# Fitting an antibody to a DNA methyltransferase

An antibody approaching this site has to cover oily side chains while accommodating the charges beside them. The target is the adenine-specific, site-specific DNA methyltransferase of Mycoplasmoides pneumoniae, and the surface in question mixes aromatic and aliphatic residues with acidic and basic ones, across helices and loops.

Target sequence: MKAEKFPGLIAIYGSHSVIKHVDIKDIPQIKNNEEIAKYKIIVPHVYSRGNGTFGNYKPKVKIIKPNEICTETYLVVYPTESKVEIENVASYMRTKFFRFLVEIFKDSINTNSQNFKFIPLQDFSRPWNDRELYEKYGLTLEEQQYIEANISAYED

The binder is an antibody Fv, starting from: VH: EVKLEESGAELVRPGASVTLSCAASGYPFALHELHWVKQPPVGGLEWIGTLLLAIGFTAYNQNFKGRATLTADKSSSTAYMELRSLTSEDSAVYYCTRRPNEKLPSNKDNYKDYWGQGTSVTVSS VL: DIQMTQSPSSLSASLGGKVTITCQSSQDIFFRLGWYQHKPGKGPRLLIHYASILAPDIPSRFSGSGSGRDYSFSISNLEPEDTATYYCLQYSVDTNTFGAGTKLELK

Predicted structure:
Amino acid sequence: MKAEKFPGLIAIYGSHSVIKHVDIKDIPQIKNNEEIAKYKIIVPHVYSRGNGTFGNYKPKVKIIKPNEICTETYLVVYPTESKVEIENVASYMRTKFFRFLVEIFKDSINTNSQNFKFIPLQDFSRPWNDRELYEKYGLTLEEQQYIEANISAYED
Amino acid sequence: EVKLEESGAELVRPGASVTLSCAASGYPFALHELHWVKQPPVGGLEWIGTLLLAIGFTAYNQNFKGRATLTADKSSSTAYMELRSLTSEDSAVYYCTRRPNEKLPSNKDNYKDYWGQGTSVTVSS
Amino acid sequence: DIQMTQSPSSLSASLGGKVTITCQSSQDIFFRLGWYQHKPGKGPRLLIHYASILAPDIPSRFSGSGSGRDYSFSISNLEPEDTATYYCLQYSVDTNTFGAGTKLELK
């Protein structure tokens, strides 16, 4: 088997975690070629169908590598050349603090490219957990308990 | 029980400023959006702005941008709206309201809207 | 800001009848639309949120539908207590917008 005979293939991450490998030449309308070469997080579009389905927001936070792309069913978050930086962004997005804010803003925010616009950024040279965020934003114990009671633990 | 208690009626001169208050109880005030709405004597409801105190988020209707300022005091769970450069067109009833957030789990208080009783502002020459 | 066009501005209808009110937004709002009832001397009351979901304790004779930019609100089996002004509200972006309102009078 000659592994070097497959240069230039791009993994396309689709629905239900199906990955397809295609030649970039076979995708004539790729936008943002700079993002292809970067680490990035993908999340499903945050949007509810008009028939009233509701539930606790549980985005599957997936880091995808350089030369991995996704279909239009995902939003691309925080393209970066740094593996460490993207891992730290992912740590923040998995916190109950972040996910609580998504729940608050989801009804007020367009589901396309703007889903996370109003949620504060952090210093992503380091990872984040809920205790650190609660301290940073001066949340009282009662406020912390409210978030903990209303947001489930993250599951991979 | 969720309650929003607004300040009393105001009589002010044109060109002045007024600050209205909305004291919240019965829920984690800083973790929920609070909205302000104008009900003029003629015409329809007009949204003024939103505050989410925990992260310092504010948003304003363009018609009020630069004249309205939303603030809050976390220790007293009280929201404030300052409205500046008043004219007779600002004479209205002003409401504070907490909109539902049905995305949060299983708390009936999260699913209902709550309104203050309204504060009447009269701007007279 | 998103513009909301609400029609009609007023309605007259008979008890037991049905009325329909529409709102059109200047851009897609992805079902982030509420319907409010406002009676003189009282604060507004939410009837429908997320385009079609009844608020707690609201009778099923109130209904909402629509998608994209075009939304509808209906009251069936009209009762005398339904005399009020009705508003749509979009909350798709950080700024909100009420429609201009529809006055409903029963004959």
């Amino acid at each position: 088997m000659k592994a070097e005979k497959f240069p230039g293939l791009i993994a396309i991450y689709g629905s239900h975690s199906v990955i397809k490998h295609v030649d970039i030449k076979d995708i004539p309308q790729i936008k943002n070629n700079e993002e292809i070469a970067k680490y990035k997080i993908i999340v499903p579009h945050v949007y509810s169908r008009g028939n009233g389905t509701f539930g606790n927001y549980k985005p599957k936070v997936k880091i995808i590598k350089p030369n991995e792309i996704c279909t239009e069913t995902y939003l691309v978050v925080y393209p970066t050349e740094s593996k460490v930086e993207i891992e730290n962004v992912a740590s923040y997005m998995r916190t109950k603090f972040f996910r609580f804010l998504v729940e608050i803003f989801k009804d007020s925010i367009n589901t396309n490219s703007q889903n996370f616009k109003f949620i504060p950024l952090q210093d992503f040279s380091r990872p984040w957990n809920d205790r650190e965020l609660y301290e940073k934003y001066g949340l009282t114990l009662e406020e912390q308990q409210y978030i903990e009671a209303n947001i489930s633990a993250y599951e991979d | 029980e969720v309650k929003l208690e607004e300040s009393g009626a105001e009589l002010v001169r044109p060109g002045a400023s007024v600050t209205l208050s909305c004291a919240a109880s019965g829920y984690p005030f800083a973790l929920h959006e609070l909205h302000w709405v104008k009900q003029p004597p003629v015409g329809g409801l007009e949204w003024i702005g939103t505050l989410l105190l925990a992260i310092g988020f504010t948003a304003y209707n363009q018609n009020f941008k630069g004249r309205a300022t939303l603030t809050a005091d976390k220790s007293s769970s009280t929201a404030y709206m300052e409205l500046r450069s008043l004219t007779s067109e600002d004479s209205a009833v002003y409401y504070c309201t907490r909109r539902p957030n049905e995305k949060l789990p299983s708390n009936k208080d999260n699913y209902k809207d709550y309104w203050g009783q309204g504060t009447s502002v009269t701007v007279s020459s | 800001d998103i513009q909301m066009t609400q029609s009609p501005s007023s309605l007259s209808a008979s008890l037991g009848g049905k009325v329909t009110i529409t709102c059109q937004s200047s851009q897609d709002i992805f079902f982030r639309l509420g319907w409010y009832q406002h009676k003189p001397g009282k604060g507004p009351r939410l009837l429908i949120h997320y385009a079609s979901i009844l608020a707690p304790d609201i009778p099923s004779r109130f209904s909402g539908s629509g998608s994209g930019r075009d939304y509808s609100f209906s009251i069936s089996n009209l009762e005398p207590e339904d005399t009020a002004t009705y508003y749509c509200l979009q909350y798709s972006v950080d700024t909100n917008t009420f429609g201009a309102g529809t006055k409903l009078e029963l004959k």

All structures and binding outcomes here come from computation, not from experiment. Antibody residues are marked HC for the heavy chain or LC for the light chain, and unmarked residues belong to the target. Numbering runs sequentially along each chain and follows no antibody scheme.

## CDR-H1 and the helix around Y146

Step 1 changes L to P at HC position 31, in CDR-H1. The leucine rests against target F100, E143, Y146 and I147. In silico, the variant's affinity declines relative to the starting design. No reliable pose emerges, but proline probably reaches less of this surface and may also distort the loop.

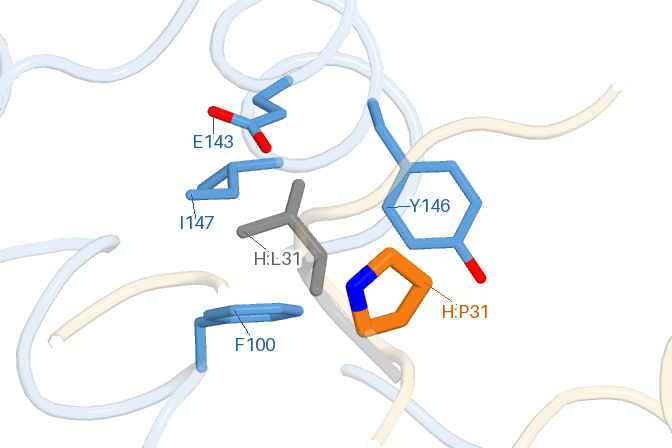
L to P at HC position 31, with the old side chain gray, the new one orange and target F100, E143, Y146 and I147 blue. Only one of the repeated predictions is pictured each time, with dashes for its possible hydrogen bonds; only those that persist from model to model count as bonds in the text.

Step 2 replaces the same leucine, with the same neighbors, by mutating L to K at HC position 31. In the prediction, this seems unfavorable to binding. The pose is uncertain. Lysine could in principle pair with E143, but placing a charge among F100, Y146 and I147 likely costs more than it returns.

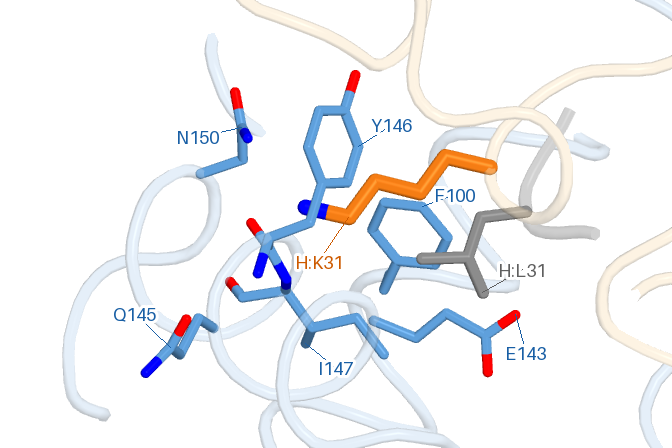
L to K at HC position 31, overlaid on the earlier pose, with target F100, E143, Y146 and I147.

Step 3 changes P to W at HC position 28, where the proline lies against Y146. Predicted binding drops. The variant cannot be placed with confidence, so it is only an inference that the large indole fits poorly or that CDR-H1 needs proline's stiffness.

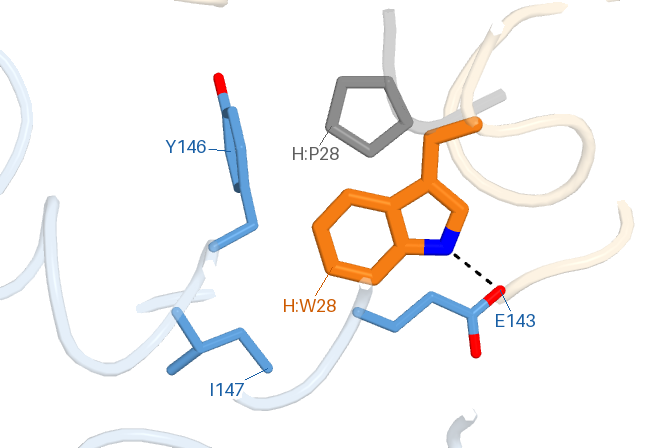
P to W at HC position 28, with target E143, Y146 and I147.

## CDR-L2, CDR-H3 and the target's loops

Step 4 changes I to L at LC position 53, a CDR-L2 residue that only grazes N51. When introduced into the starting design, the mutation is predicted to impair binding. There is no dependable pose, and so faint a contact does not explain the result.

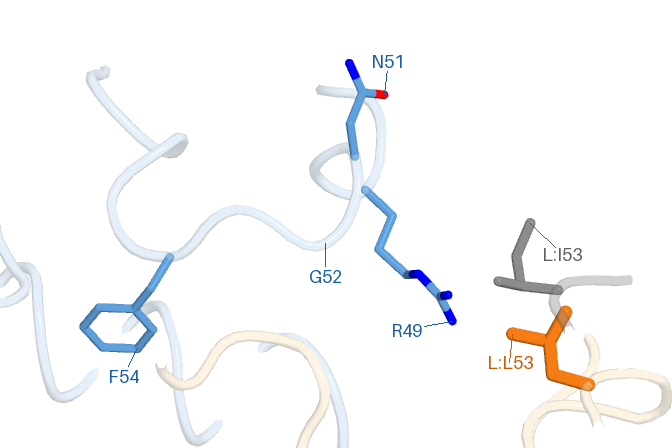
I to L at LC position 53, with target R49, N51, G52 and F54.

Step 5 combines F to H at HC position 57 with K to G at HC position 103. The CDR-H2 phenylalanine lies against F105 and F118, while the CDR-H3 lysine touches E103 and the similarly charged K106. In silico, affinity improves greatly, and this variant becomes the best design so far.

HC H57 keeps the same partners, HC G103 brushes F54, G55, E103, K106 and D107, and HC I55 gains contact with Y137. Relief of repulsion between the lysines is a plausible reason, although neither mutation is tested alone.

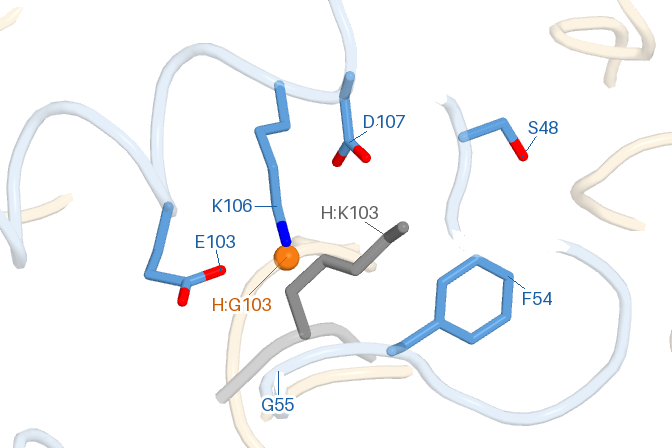
K to G at HC position 103, with target F54, G55, E103, K106 and D107.

Step 6 changes Y to F at HC position 111, whose ring meets F54 from CDR-H3. Placed in the best design so far, the mutation seems inconsequential for predicted binding and is not kept. Phenylalanine still meets F54, suggesting that the hydroxyl adds little.

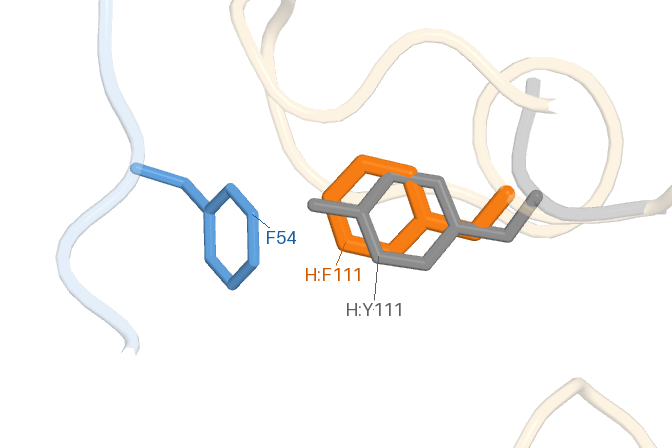
Y to F at HC position 111, with target F54.

## The heavy-chain loops across the helical face

Step 7 pairs A to L at HC position 54 with E to P at HC position 102. The CDR-H2 alanine just reaches Y137 and L139, and the CDR-H3 glutamate lies against target F54, close to the negative D107. Modelled binding stays about level, and neither mutation is kept.

HC L54 now nestles against F97, F100 and L139, and HC P102 touches D107, but HC L31 loses I147. New packing in one place may be offset by poorer packing next door.

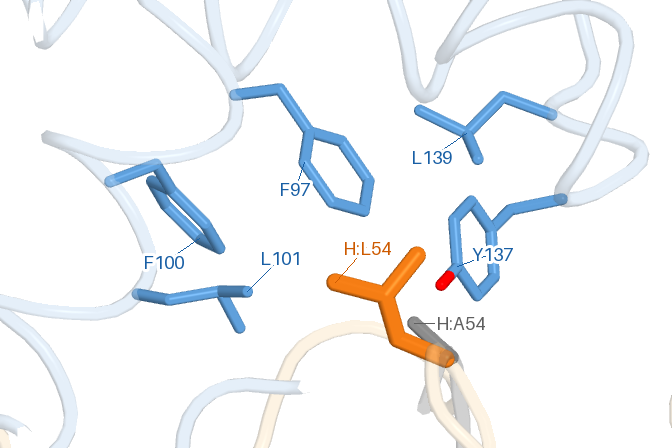
A to L at HC position 54, with target F97, F100, Y137 and L139.

Step 8 changes L to V at HC position 31 and P to Q at HC position 105. The leucine contacts F100, E143, Y146 and I147, and the CDR-H3 proline contacts N150. Together, the mutations are predicted to impair binding severely, and the pose is unresolved. Valine is hydrophobic but may be too short to replace leucine, or losing the proline may loosen CDR-H3.

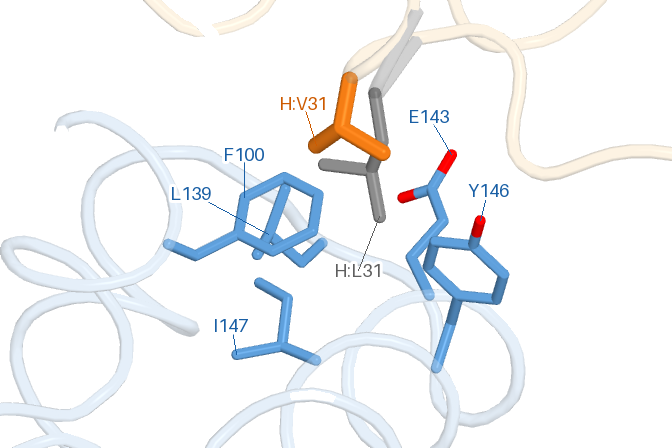
L to V at HC position 31, overlaid on the earlier pose, with target F100, E143, Y146 and I147.

Step 9 brings E to D at HC position 33 and E to M at HC position 102. The first glutamate, in CDR-H1, skims F105, and the second lies on target F54 near D107. Computed affinity is on par with the best design so far, which stays unchanged.

HC D33 grazes S108, while HC M102 packs against D107 and forms a backbone hydrogen bond with it. HC F29 and HC A30 gain backbone hydrogen bonds to E143, and HC L52 reaches I109. However, HC H32 loses its hydrogen bond to Y146, HC I55 leaves Y137, and HC H57 leaves F105. The gains and losses appear to cancel.

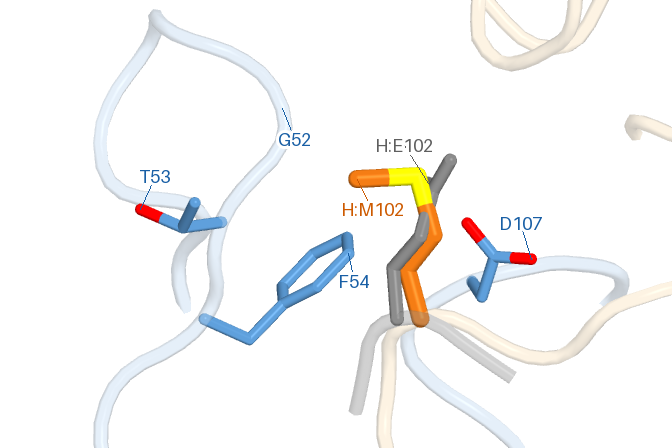
E to M at HC position 102, with target G52, T53, F54 and D107.

Step 10 changes I to A at HC position 55, where CDR-H2 sits against L101, F105, P120 and Y137. The mutation seems strongly unfavorable to predicted binding. No trustworthy pose is available, but a lone methyl group would probably leave much of this hydrophobic patch unfilled.

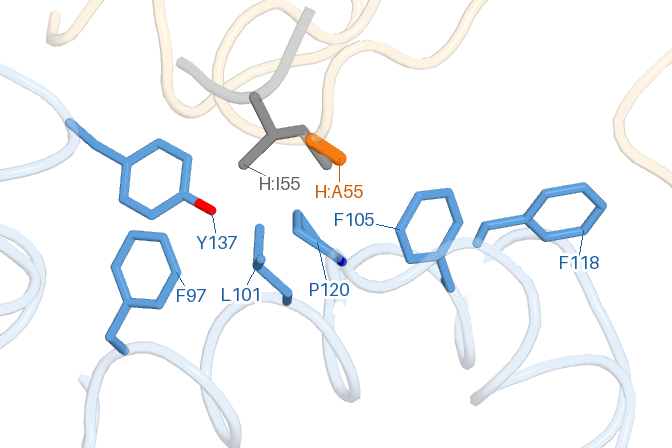
I to A at HC position 55, with target L101, F105, P120 and Y137.

Step 11 changes N to D at HC position 110, a CDR-H3 residue that hydrogen bonds to Y146. Computed binding drops. Aspartate keeps the hydrogen bond, so the contacts alone do not account for this. A likely cost is that a carboxylate gives up its surrounding water less readily than a neutral amide.

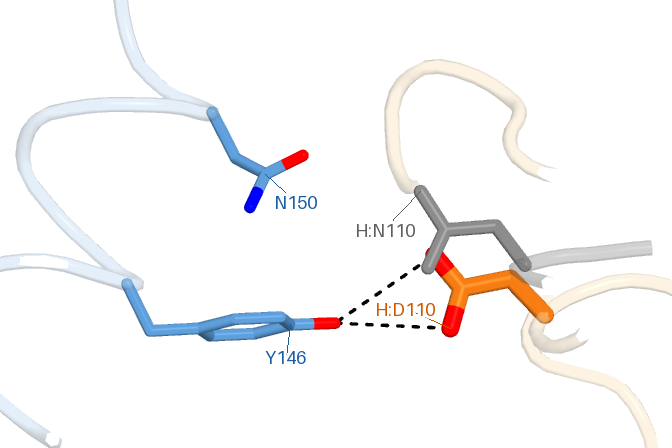
N to D at HC position 110, with target Y146 and N150.

Step 12 makes two CDR-H2 mutations, L to F at HC position 52 and I to W at HC position 55. Both old residues touch F105, and the isoleucine also meets L101, P120 and Y137. Introduced together, they greatly impair modelled binding and leave no convincing pose. The rigid rings may crowd a surface that accommodates smaller branched side chains, though either could be responsible.

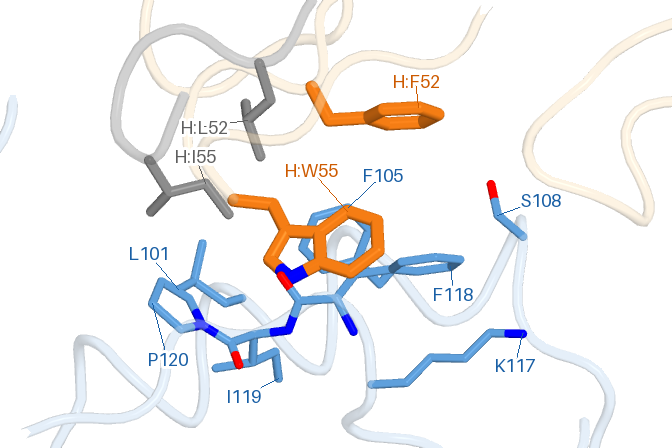
L to F at HC position 52 and I to W at HC position 55, overlaid on the earlier pose, with target L101, F105, F118 and P120.

Step 13 combines L to R at HC position 52 with G to N at HC position 103. The leucine rests on F105, and the glycine lightly touches F54, G55, E103, K106 and D107. In silico, affinity falls far below that of the best design so far. With the pose in doubt, two explanations remain open: arginine brings charge to a nonpolar contact, and asparagine adds a side chain where room may be scarce.

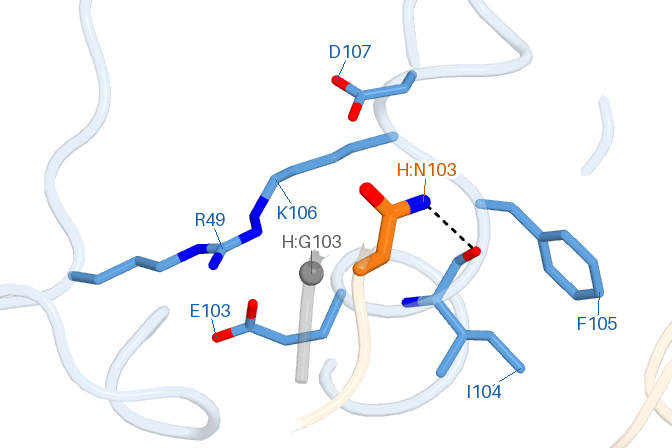
G to N at HC position 103, with target E103, K106 and D107.

## The patch around F105 and its borders

Step 14 returns H to F at HC position 57 and changes K to P at HC position 108. The histidine contacts F105 and F118, while the CDR-H3 lysine has no lasting target contact. The pair seems favorable to predicted binding, and the variant becomes the best design so far.

HC F57 keeps both aromatic partners, and HC P108 makes no steady contact either. Elsewhere in CDR-H3, HC N101 gains a hydrogen bond to the E103 backbone, and HC S106 gains packing on A149 and a backbone hydrogen bond to N150. Proline may help by shaping the loop, but its effect cannot be separated from that of the restored phenylalanine.

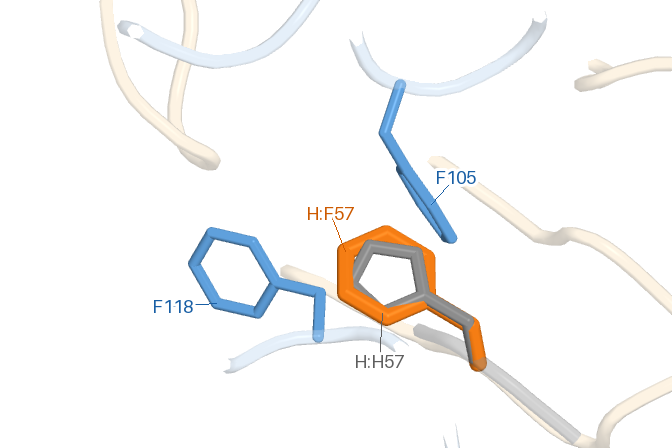
H to F at HC position 57, with target F105 and F118.

Step 15 joins L to K at HC position 31 with Y to F at LC position 50. The leucine still contacts F100, E143, Y146 and I147, and the CDR-L2 tyrosine lies along R49 and G50. Predicted binding drops sharply, with no reliable pose. The lysine probably contributes, given step 2, while the effect of removing the hydroxyl remains unknown.

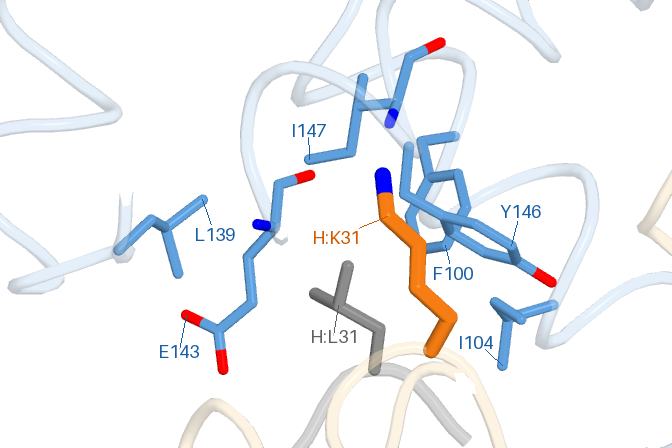
L to K at HC position 31, overlaid on the earlier pose, with target F100, I104, E143, Y146 and I147.

Step 16 pairs I to A at HC position 55 with Y to S at LC position 91. The isoleucine touches L101, F105, P120 and Y137, and the CDR-L3 tyrosine rests against D107. In this binder, the mutations are predicted to impair binding greatly.

HC A55 retains only L101 and F105, and LC S91 merely grazes S108. HC N101 also loses its bond to E103, HC E102 its contact with target F54, and HC S106 its contact with A149. Shortening both side chains likely removes packing and unsettles CDR-H3.

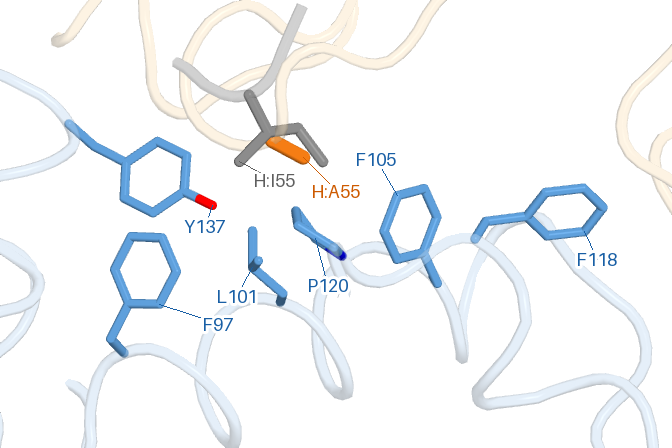
I to A at HC position 55, with target L101, F105, P120 and Y137.

Step 17 changes E to L at HC position 33, where the glutamate now lies against I104. In silico, affinity improves over the best design so far, and the mutation is kept.

Leucine also contacts I104, and LC V93 gains packing on F105. HC H32 loses its packing on Y146, and HC S106 loses its A149 contact and its backbone hydrogen bond to N150. Replacing a charge with a hydrocarbon beside the nonpolar I104 plausibly outweighs those losses.

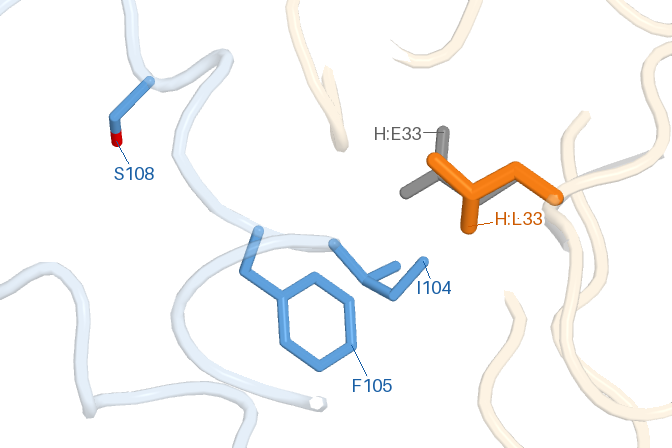
E to L at HC position 33, with target I104, F105 and S108.

## The whole interface

The step 17 variant is the best overall, with a confidently modelled interface and far better predicted binding than the start. It carries E to L at HC position 33, K to G at HC position 103 and K to P at HC position 108.

Final sequence: VH: EVKLEESGAELVRPGASVTLSCAASGYPFALHLLHWVKQPPVGGLEWIGTLLLAIGFTAYNQNFKGRATLTADKSSSTAYMELRSLTSEDSAVYYCTRRPNEGLPSNPDNYKDYWGQGTSVTVSS VL: DIQMTQSPSSLSASLGGKVTITCQSSQDIFFRLGWYQHKPGKGPRLLIHYASILAPDIPSRFSGSGSGRDYSFSISNLEPEDTATYYCLQYSVDTNTFGAGTKLELK

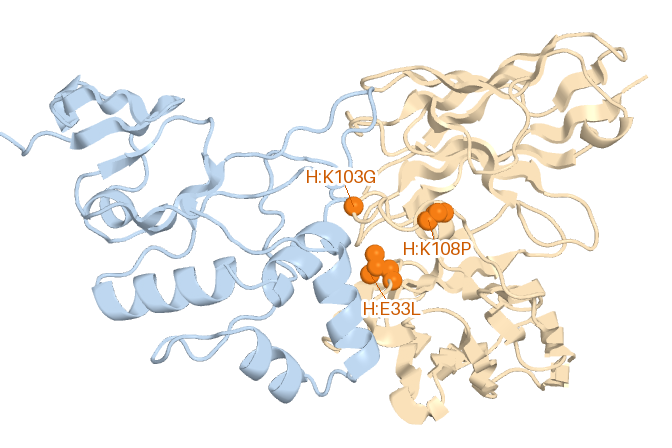
The final complex, with the target pale blue, the binder pale orange and side chains that differ from the start as orange spheres.

The predictions favor medium-sized aliphatic side chains on the target's helices: HC L31 against F100 and Y146, HC L33 against I104, HC L52 against I104 and F105, and HC I55 among L101, F105, P120 and Y137. Beside them, a ring at HC position 57 covers F105 and F118, and HC P28 rests on Y146.

Around this core, the favored design hydrogen bonds to Y146 through HC H32 and a neutral HC N110, and pairs HC K74 with E143. LC R32, LC Y50 and LC Y91 meet the target's loops. In CDR-H3, the predictions favor designs with glycine at HC position 103, near K106, and proline at HC position 108, though neither is tested alone.

They disfavor charge or proline at HC position 31, tryptophan at HC position 28, a short side chain at HC position 55, an acid at HC position 110 and leucine at LC position 53. Bulk or charge at HC position 52 and bulk at HC position 55 also look risky, on the evidence of paired mutations.